Side-chain substitutions in a minibinder against a VRR-NUC domain-containing protein

The target was a VRR-NUC domain-containing protein, and the sequence used may represent only one domain of it. The binder was a helical miniprotein of 84 residues. All structures and binding effects described here are model predictions, and experiments might show otherwise.

Target sequence: MTRMSESELREYRRRHPHLFPEPPAPAPAPAPSAGLPASATNGYASEADFQDAVVRALVERGWTVWQMYRGSQRGGSVWATKGIPDLFAFRAPGLLLWLELKQPGNRPSPAQLERHEELRRAGLPITVAWTLEQVLLAARALSLLVPDEVSP

Starting binder sequence: MSKAENLIKIFDEIMEFLESALGEEDPEESYETGYEILSNILDLFGFSDEQKSKLLKLLREGSELKDYEKTREARRKYFEEVAE

Here is the predicted structure of the unmutated complex.
């Protein structure tokens, strides 16, 4: 069996992309695009709709997703660190991803940026995303760090 | 699939994403996300801050200035580090 060096493999793949098909990125969920306002460039009318779509797409792909913001409930205390990212996603074997979701044109708040810096210093994956495609790329990049799924 | 092959696939998928972002009316958000995703991967594989900065600089120059020589150089340097 002939082995190529990693450099030789990379150059060969670049010269022959048709020989190394990649799985397609999961399609964004653009189904409502026909009726969307012109300002909703990611296919969702609101950040809440975007977040719902993200959660569904990640769960479909084997991720467990915790939504970090819940409204206060009557009669209960709420303890929240200011600026925590919207979602914490994780899956076996110990993959994790923090996600801050924004509609296009919006940016993280100063408190959110402080949390992101804390996560980055700790080496924890944090991604700001404006589209479903961006979220799914982030999740797929992490999934490629592990071998094929474990057999049952 | 070898670790190196998966790391090359990750890099190439990020590159394809960044290349498609060139067609967007305002690609800054896509660029920021693409670089951030790669930076997450580099951290998890233990690239030093110096290695990461050098790679991301070449990639920014290649992607944002449409300099395919810089993009090719970034890919080559990434692959060489991964193949170690």
């Amino acid at each position: 069996m002939t082995r190529m060096s990693e450099s030789e493999l990379r150059e060969y793949r670049r010269r022959h992309p048709h020989l190394f098909p990649e799985p397609p990125a999961p399609a964004p969920a653009p189904a409502p695009s026909a009726g969307l306002p012109a300002s909703a460039t990611n296919g969702y009318a609101s950040e809440a709709d975007f977040q719902d779509a993200v959660v569904r797409a990640l769960v479909e792909r084997g991720w467990t997703v915790w939504q970090m913001y819940r409204g206060s409930q009557r009669g209960g205390s709420v303890w929240a660190t200011k600026g925590i990212p919207d979602l914490f996603a994780f899956r076996a074997p110990g993959l994790l991803l923090w996600l801050e979701l924004k509609q296009p044109g919006n940016r993280p708040s100063p408190a959110q940026l402080e949390r992101h810096e804390e996560l980055r210093r700790a080496g924890l994956p944090i991604t700001v995303a404006w589209t479903l495609e961006q979220v799914l790329l982030a999740a797929r990049a992490l999934s490629l760090l592990v071998p094929d799924e474990v057999s049952p | 699939m070898s670790k190196a092959e998966n790391l090359i696939k990750i890099f190439d998928e990020i590159m394809e994403f960044l290349e498609s972002a060139l067609g967007e009316e305002d690609p800054e958000e896509s660029y920021e996300t693409g670089y951030e995703i790669l930076s997450n991967i580099l951290d998890l594989f233990g690239f030093s801050d110096e290695q990461k900065s050098k790679l991301l600089k070449l990639l920014r120059e290649g992607s944002e200035l449409k300099d395919y020589e810089k993009t090719r150089e970034a890919r080559r340097k990434y692959f060489e580090e991964v193949a170690e």

The site comprised a target helix running from E133 to L145, a strand from I126 to A129, and nearby loops bearing R107 and W130. In the starting design, binder helix 1 lay along the target helix, with I10 and F17 against its surface and E13 paired with target R140. Binder helix 2 met the same helix through I37, I41 and F45, hydrogen-bonded to the strand through T33, E36 and N40, and reached the loops through E29 and E32. Each mutant was compared with the working design, the best one found up to that point.

1. The substitutions L7V, I10T, F17D and F79I in the binder greatly weakened predicted binding. The mutant could not be placed reliably on the target. Binder I10 had rested against target A141 and L144, and F17 against target E133, Q134 and L137, whereas L7 and F79 had no persistent contact. Smaller, polar replacements plausibly removed hydrophobic cover from the target helix, although no single substitution could be blamed.

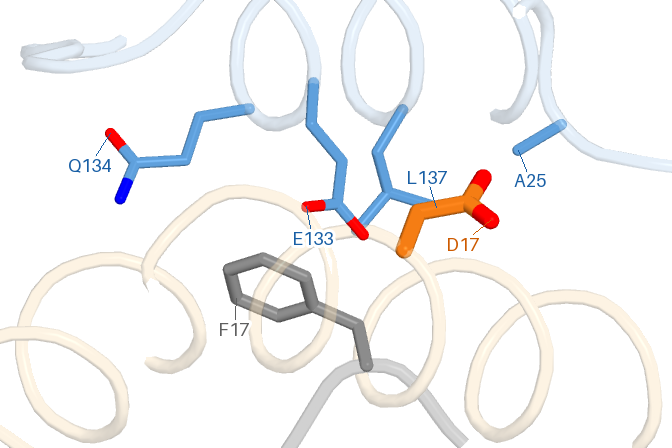
F17D near target E133, Q134 and L137, with the old side chain in gray, the new one in orange and target residues in blue. The close-ups each come from a single predicted structure, whose polar contacts are dashed; the text follows the consensus of the predictions, so the two can differ.

2. When it came to E13D, modelled binding became much worse. The aspartate in helix 1 kept the salt bridge to target R140 but no longer lay against that residue, and the binder shifted. Charge alone thus appeared insufficient, with the extra methylene of glutamate probably supplying useful reach and packing.

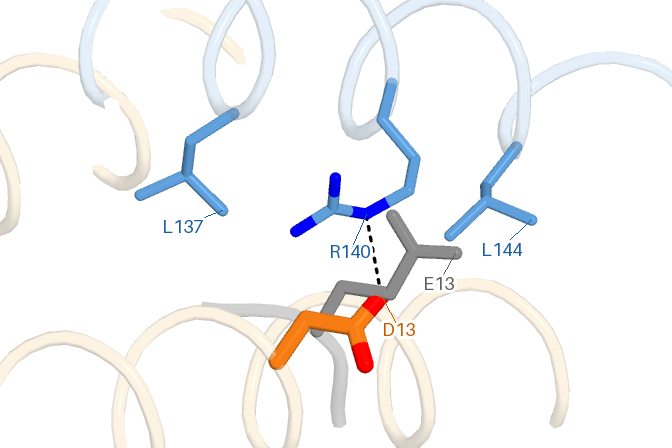
E13D beside target L137, R140 and L144.

3. On its own, L7V sharply lowered predicted affinity. Neither side chain at this helix 1 position had a lasting contact with the target, so the contacts did not explain the loss, though the binder moved. Valine favors helices less than leucine and may have disturbed the binder's own structure. This substitution could also have contributed to the result of mutant 1.

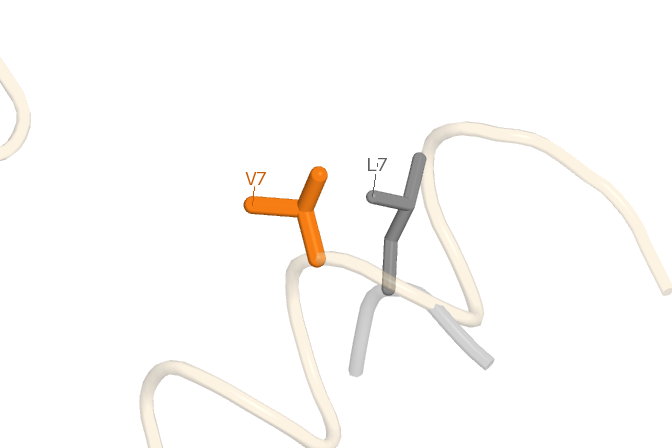
L7V in the binder, with no target residue near enough to be drawn.

4. With I14L, computed binding weakened. The isoleucine in helix 1 had only grazed target L137, while leucine sat firmly against it in an altered binding position. Closer contact was therefore no guarantee of improvement, perhaps because the differently branched side chain displaced the surrounding interface.

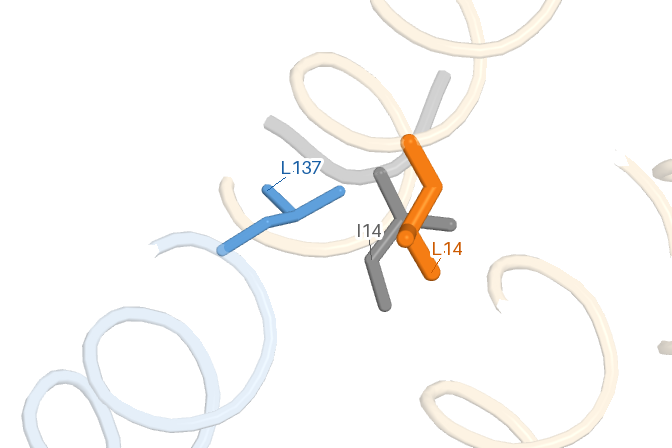
I14L next to target L137.

5. For the I14N mutant, binding was expected to fall far below that of the working design. No dependable binding arrangement emerged. Asparagine put a polar amide where isoleucine had lightly touched target L137. Together with the leucine result, this suggested that both the hydrophobicity and the shape of isoleucine mattered.

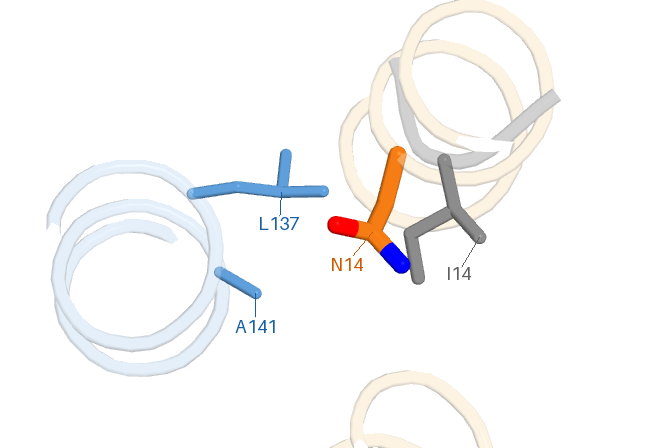
I14N near target L137 and A141.

6. The helix 1 substitutions E5Q, N6R, L7K and E16Q greatly weakened predicted binding. Again, the binder found no well-defined placement. Of the original residues, only N6 had engaged the target, through a hydrogen bond to the backbone of target L144. Position 7 had already proved sensitive, making lysine there a reasonable suspect, but the set also made the helix markedly more positive, and these effects could not be separated.

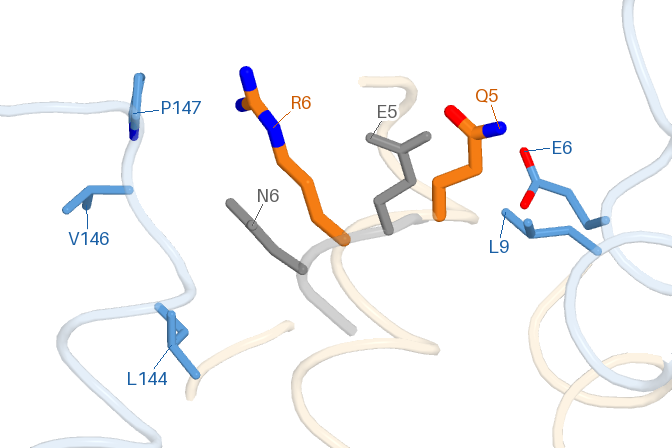
N6R and E5Q near target L144, V146 and P147.

7. As for the combination of N6R, F17Y, E36Q and K54Y, modelled binding got better, and this mutant became the working design. Binder R6 exchanged the backbone bond to target L144 for packing against target L145. Binder Y17 kept the phenylalanine's contacts and added a hydrogen bond to target Q134, as its hydroxyl allows. Binder Q36 gave up the salt bridge to target R120, but kept the backbone bond to target V128 and now rested against that residue. Y54, in helix 3, remained away from the interface. As the binder resettled, its T33 replaced S30 as a hydrogen-bond partner of target Q134, and its E32 met target W130. The gain belonged to the set as a whole, though it showed that arginine at position 6 could be accommodated.

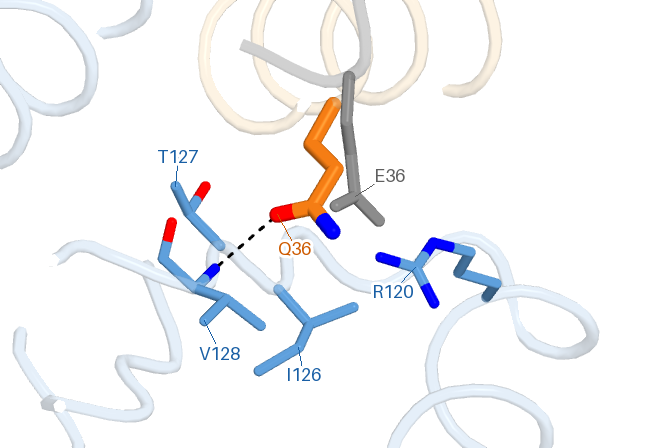
E36Q beside target R120, I126, T127 and V128.

8. Together, E13D, Q36E, I41V and R76E lowered predicted affinity. Binder E36 regained the salt bridge to target R120, but D13 again lost the packing against target R140. Binder V41 reached target A141 but not L142 or L145, and position 76 stayed out of contact. In the shifted complex, binder R6 and L44 met target V146 and L145 respectively, while binder T33 lost its bond to target Q134. The shortened side chains at 13 and 41 probably outweighed any gains, consistent with the earlier result for E13D alone.

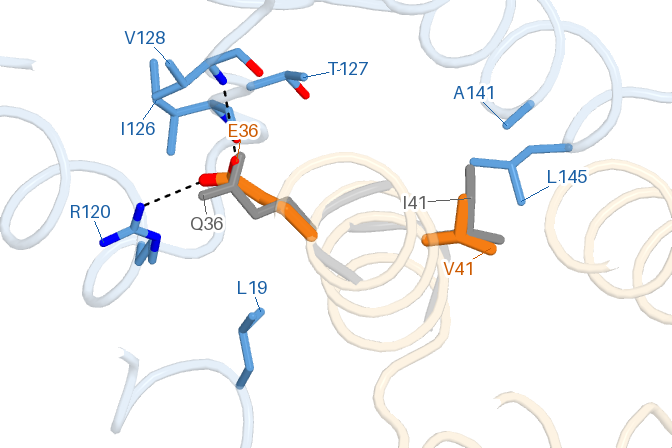
Q36E and I41V near target R120, T127, V128, A141 and L145.

9. With S30H, computed binding declined. The serine in helix 2 had brushed target Q134, and histidine made only glancing contact with target L36 and Q134. The larger ring formed no firm interaction and the binder moved, suggesting that this position had little use for bulk.

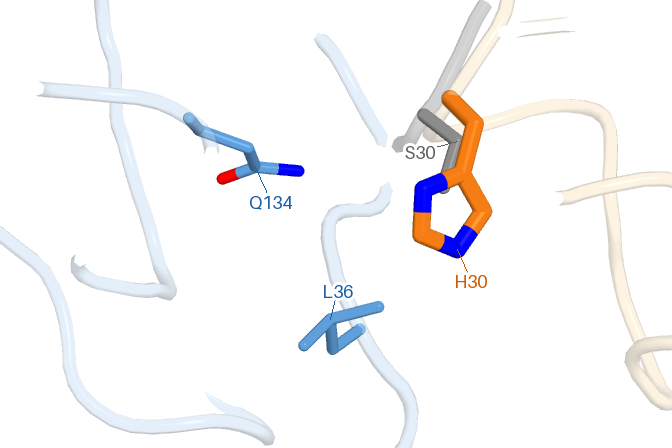
S30H between target L36 and Q134.

10. In the M1H mutant, binding was expected to decrease relative to the working design. The terminal methionine had no consistent partner, and histidine merely skimmed target D148. The binder's position changed, but such marginal contact offered no clear explanation.

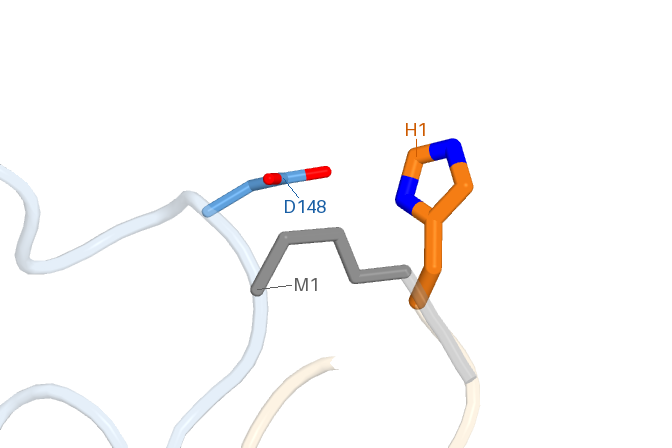
M1H near target D148.

11. The helix 2 substitution E32K greatly weakened predicted binding. Glutamate had formed a salt bridge with target R107 and leaned against target W130, whereas lysine held no stable contact. Binder E29 also lost its bond to the backbone of target G105. Reversing the charge probably turned attraction to the arginine into repulsion and loosened this end of the helix.

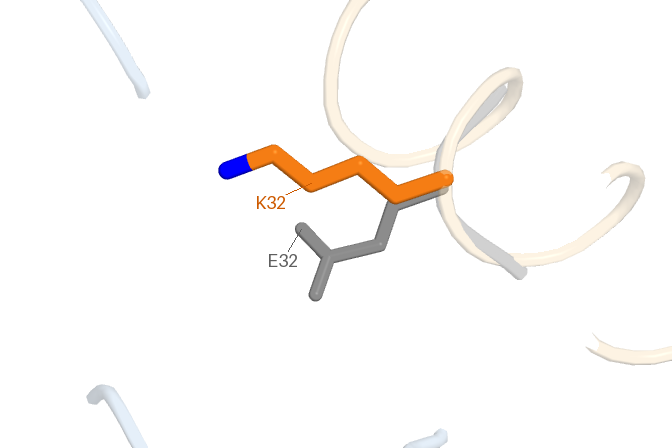
E32K in the binder, with no target residue within drawing distance.

12. When it came to R6H, E29A, E32R and N40Y, modelled binding became much worse. Binder H6 bonded to the backbone of target L144 instead of lying against L145. Binder A29 touched target G35 and W130 but could not hydrogen-bond to G105 or W130, and binder R32 left target R107 for P30 and A31. Binder Y40 traded hydrogen bonds to target I126 and T127 for packing around G123, L124, P125 and L142. Binder E13 also lost its packing against target R140, and binder T33 its bond to target Q134. The new contacts apparently did not replace the polar anchors, and a positive residue at 32 was again a likely contributor.

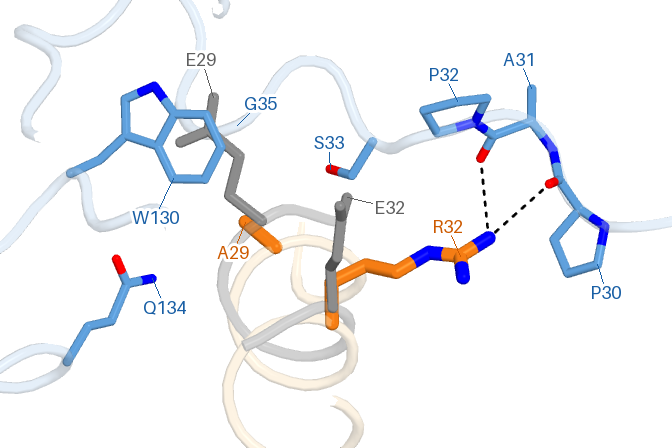
E29A and E32R near target P30, A31, G35 and W130.

13. The effect of I41P was to lower predicted affinity. Isoleucine had covered target A141, L142 and L145, while proline reached only L145. Proline also interrupts helical hydrogen bonding, and a distortion of helix 2 might explain why distant binder E29 lost target G105 and W130. New contacts, including binder I14 with target L137 and binder Y31 with target P30, did not compensate.

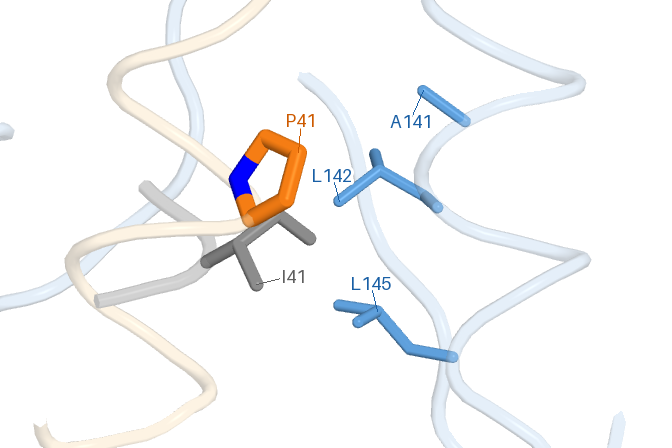
I41P beside target A141, L142 and L145.

14. With S30R, computed binding weakened severely. Arginine lost even the serine's light touch on target Q134. As the binder moved, its L44 gained target L145, but its E29 came away from target G105 and W130. As with histidine, a larger residue seemed poorly accommodated here, and this one may also have competed for the neighboring glutamate.

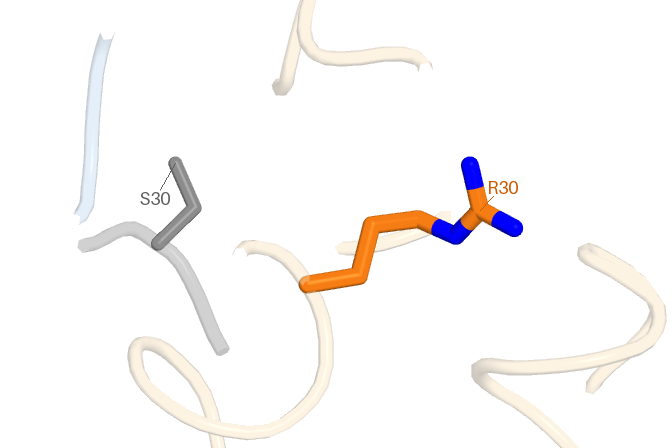
S30R in the binder, with no target residue close enough to appear.

15. For the E29M mutant, binding was expected to drop below that of the working design. Methionine lay against target G35 and W130 but lacked the glutamate's hydrogen bonds to W130 and the G105 backbone. Binder E32 also left target W130, and binder T33 lost its bond to target Q134. Hydrophobic contact with the tryptophan thus seemed an inadequate replacement for the carboxylate.

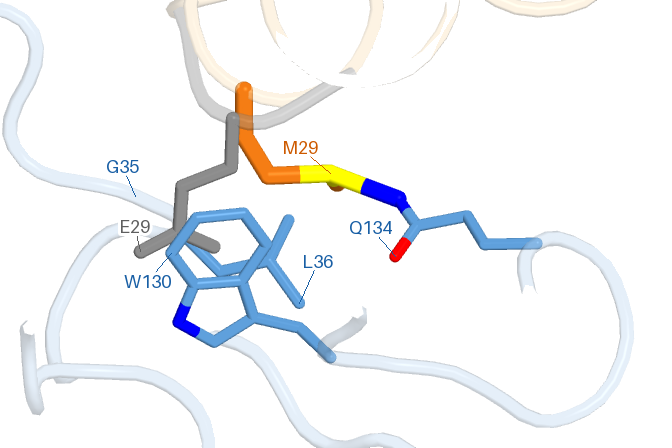
E29M among target G35, L36, W130 and Q134.

16. The substitution E25G in the binder strengthened predicted binding, and it was carried into the working design. In the loop preceding helix 2, glutamate had grazed target G35 and L36, and glycine came just as lightly against target P37 and S39. The binder shifted, bringing its L44 against target L145. Since glycine made no firm contact, the benefit was probably indirect, arising from a more flexible turn or the removal of an unpaired charge.

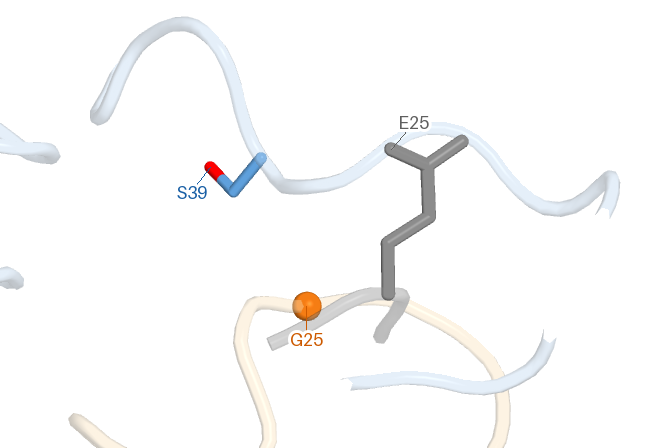
E25G near target S39.

17. As for R6K, E28W, E29Q and Q36R, modelled binding became much worse. Binder R6 had by now bonded to the backbone of target L144 and rested on P147, whereas lysine only brushed that segment. Binder W28 gained contact with target P21, E22 and P23, but binder Q29, though still against target W130, lost the hydrogen bonds to it and to G105. Binder R36 abandoned target V128 and lay against the similarly charged target R120, while binder E13 lost its packing against target R140. Lost hydrogen bonds and charge repulsion were plausible causes, although neither was isolated.

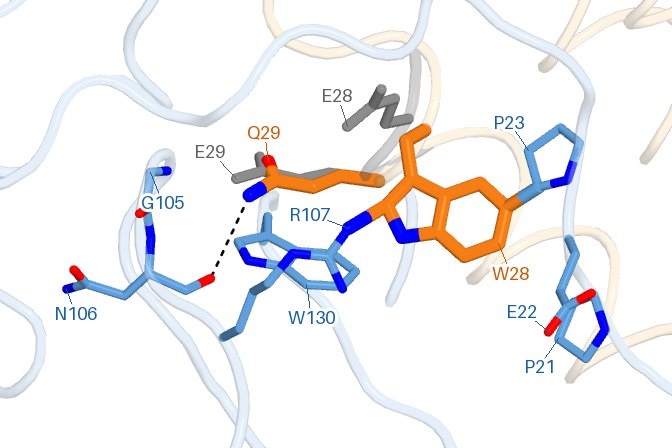
E29Q and E28W near target P21, E22, P23, G105, R107 and W130.

The best design overall was mutant 16, which differed from the start by N6R, F17Y, E25G, E36Q and K54Y. It was predicted to bind better than the starting design, and its interface was modelled with confidence.

Final binder sequence: MSKAERLIKIFDEIMEYLESALGEGDPEESYETGYQILSNILDLFGFSDEQKSYLLKLLREGSELKDYEKTREARRKYFEEVAE

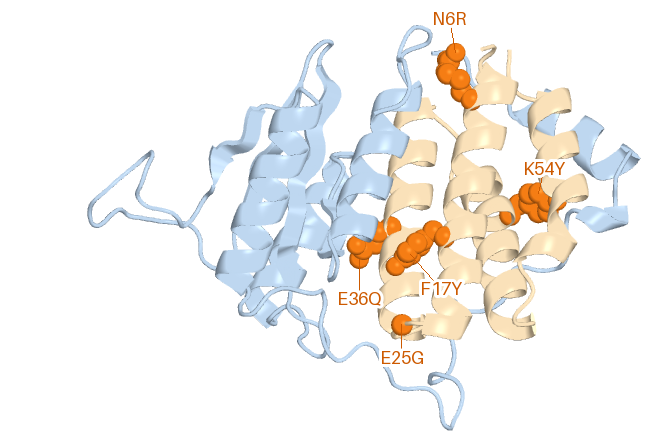
The final complex, with the target in pale blue, the binder in pale orange and side chains that differ from the start as orange spheres.

Overall, the predictions favored hydrophobic cover of the target helix, flanked by well-placed polar anchors. Binder I10, I37, I41, L44 and F45 covered the target surface from L137 to L145, and an aromatic residue at binder position 17 lay over target E133, Q134 and L137. Glutamate was preferred at binder position 13 for target R140, at 29 for target G105 and W130, and at 32 for target R107. Binder T33, Q36 and N40 supplied hydrogen bonds along the target strand, although only positions 36 and 40 were varied, and never alone. R6, Y17, Q36 and Y54 in the binder were supported only as a group.

Away from the main contacts, the predictions favored keeping binder M1, L7 and I14, a small residue at 30 and glycine at 25. They argued against shortening the side chain at 13, removing the carboxylate at 29, or placing a positive charge at 32 or a proline at 41. On less direct evidence, they also disfavored small polar residues at binder positions 10 and 17, valine at 41, and arginine at 36 opposite target R120.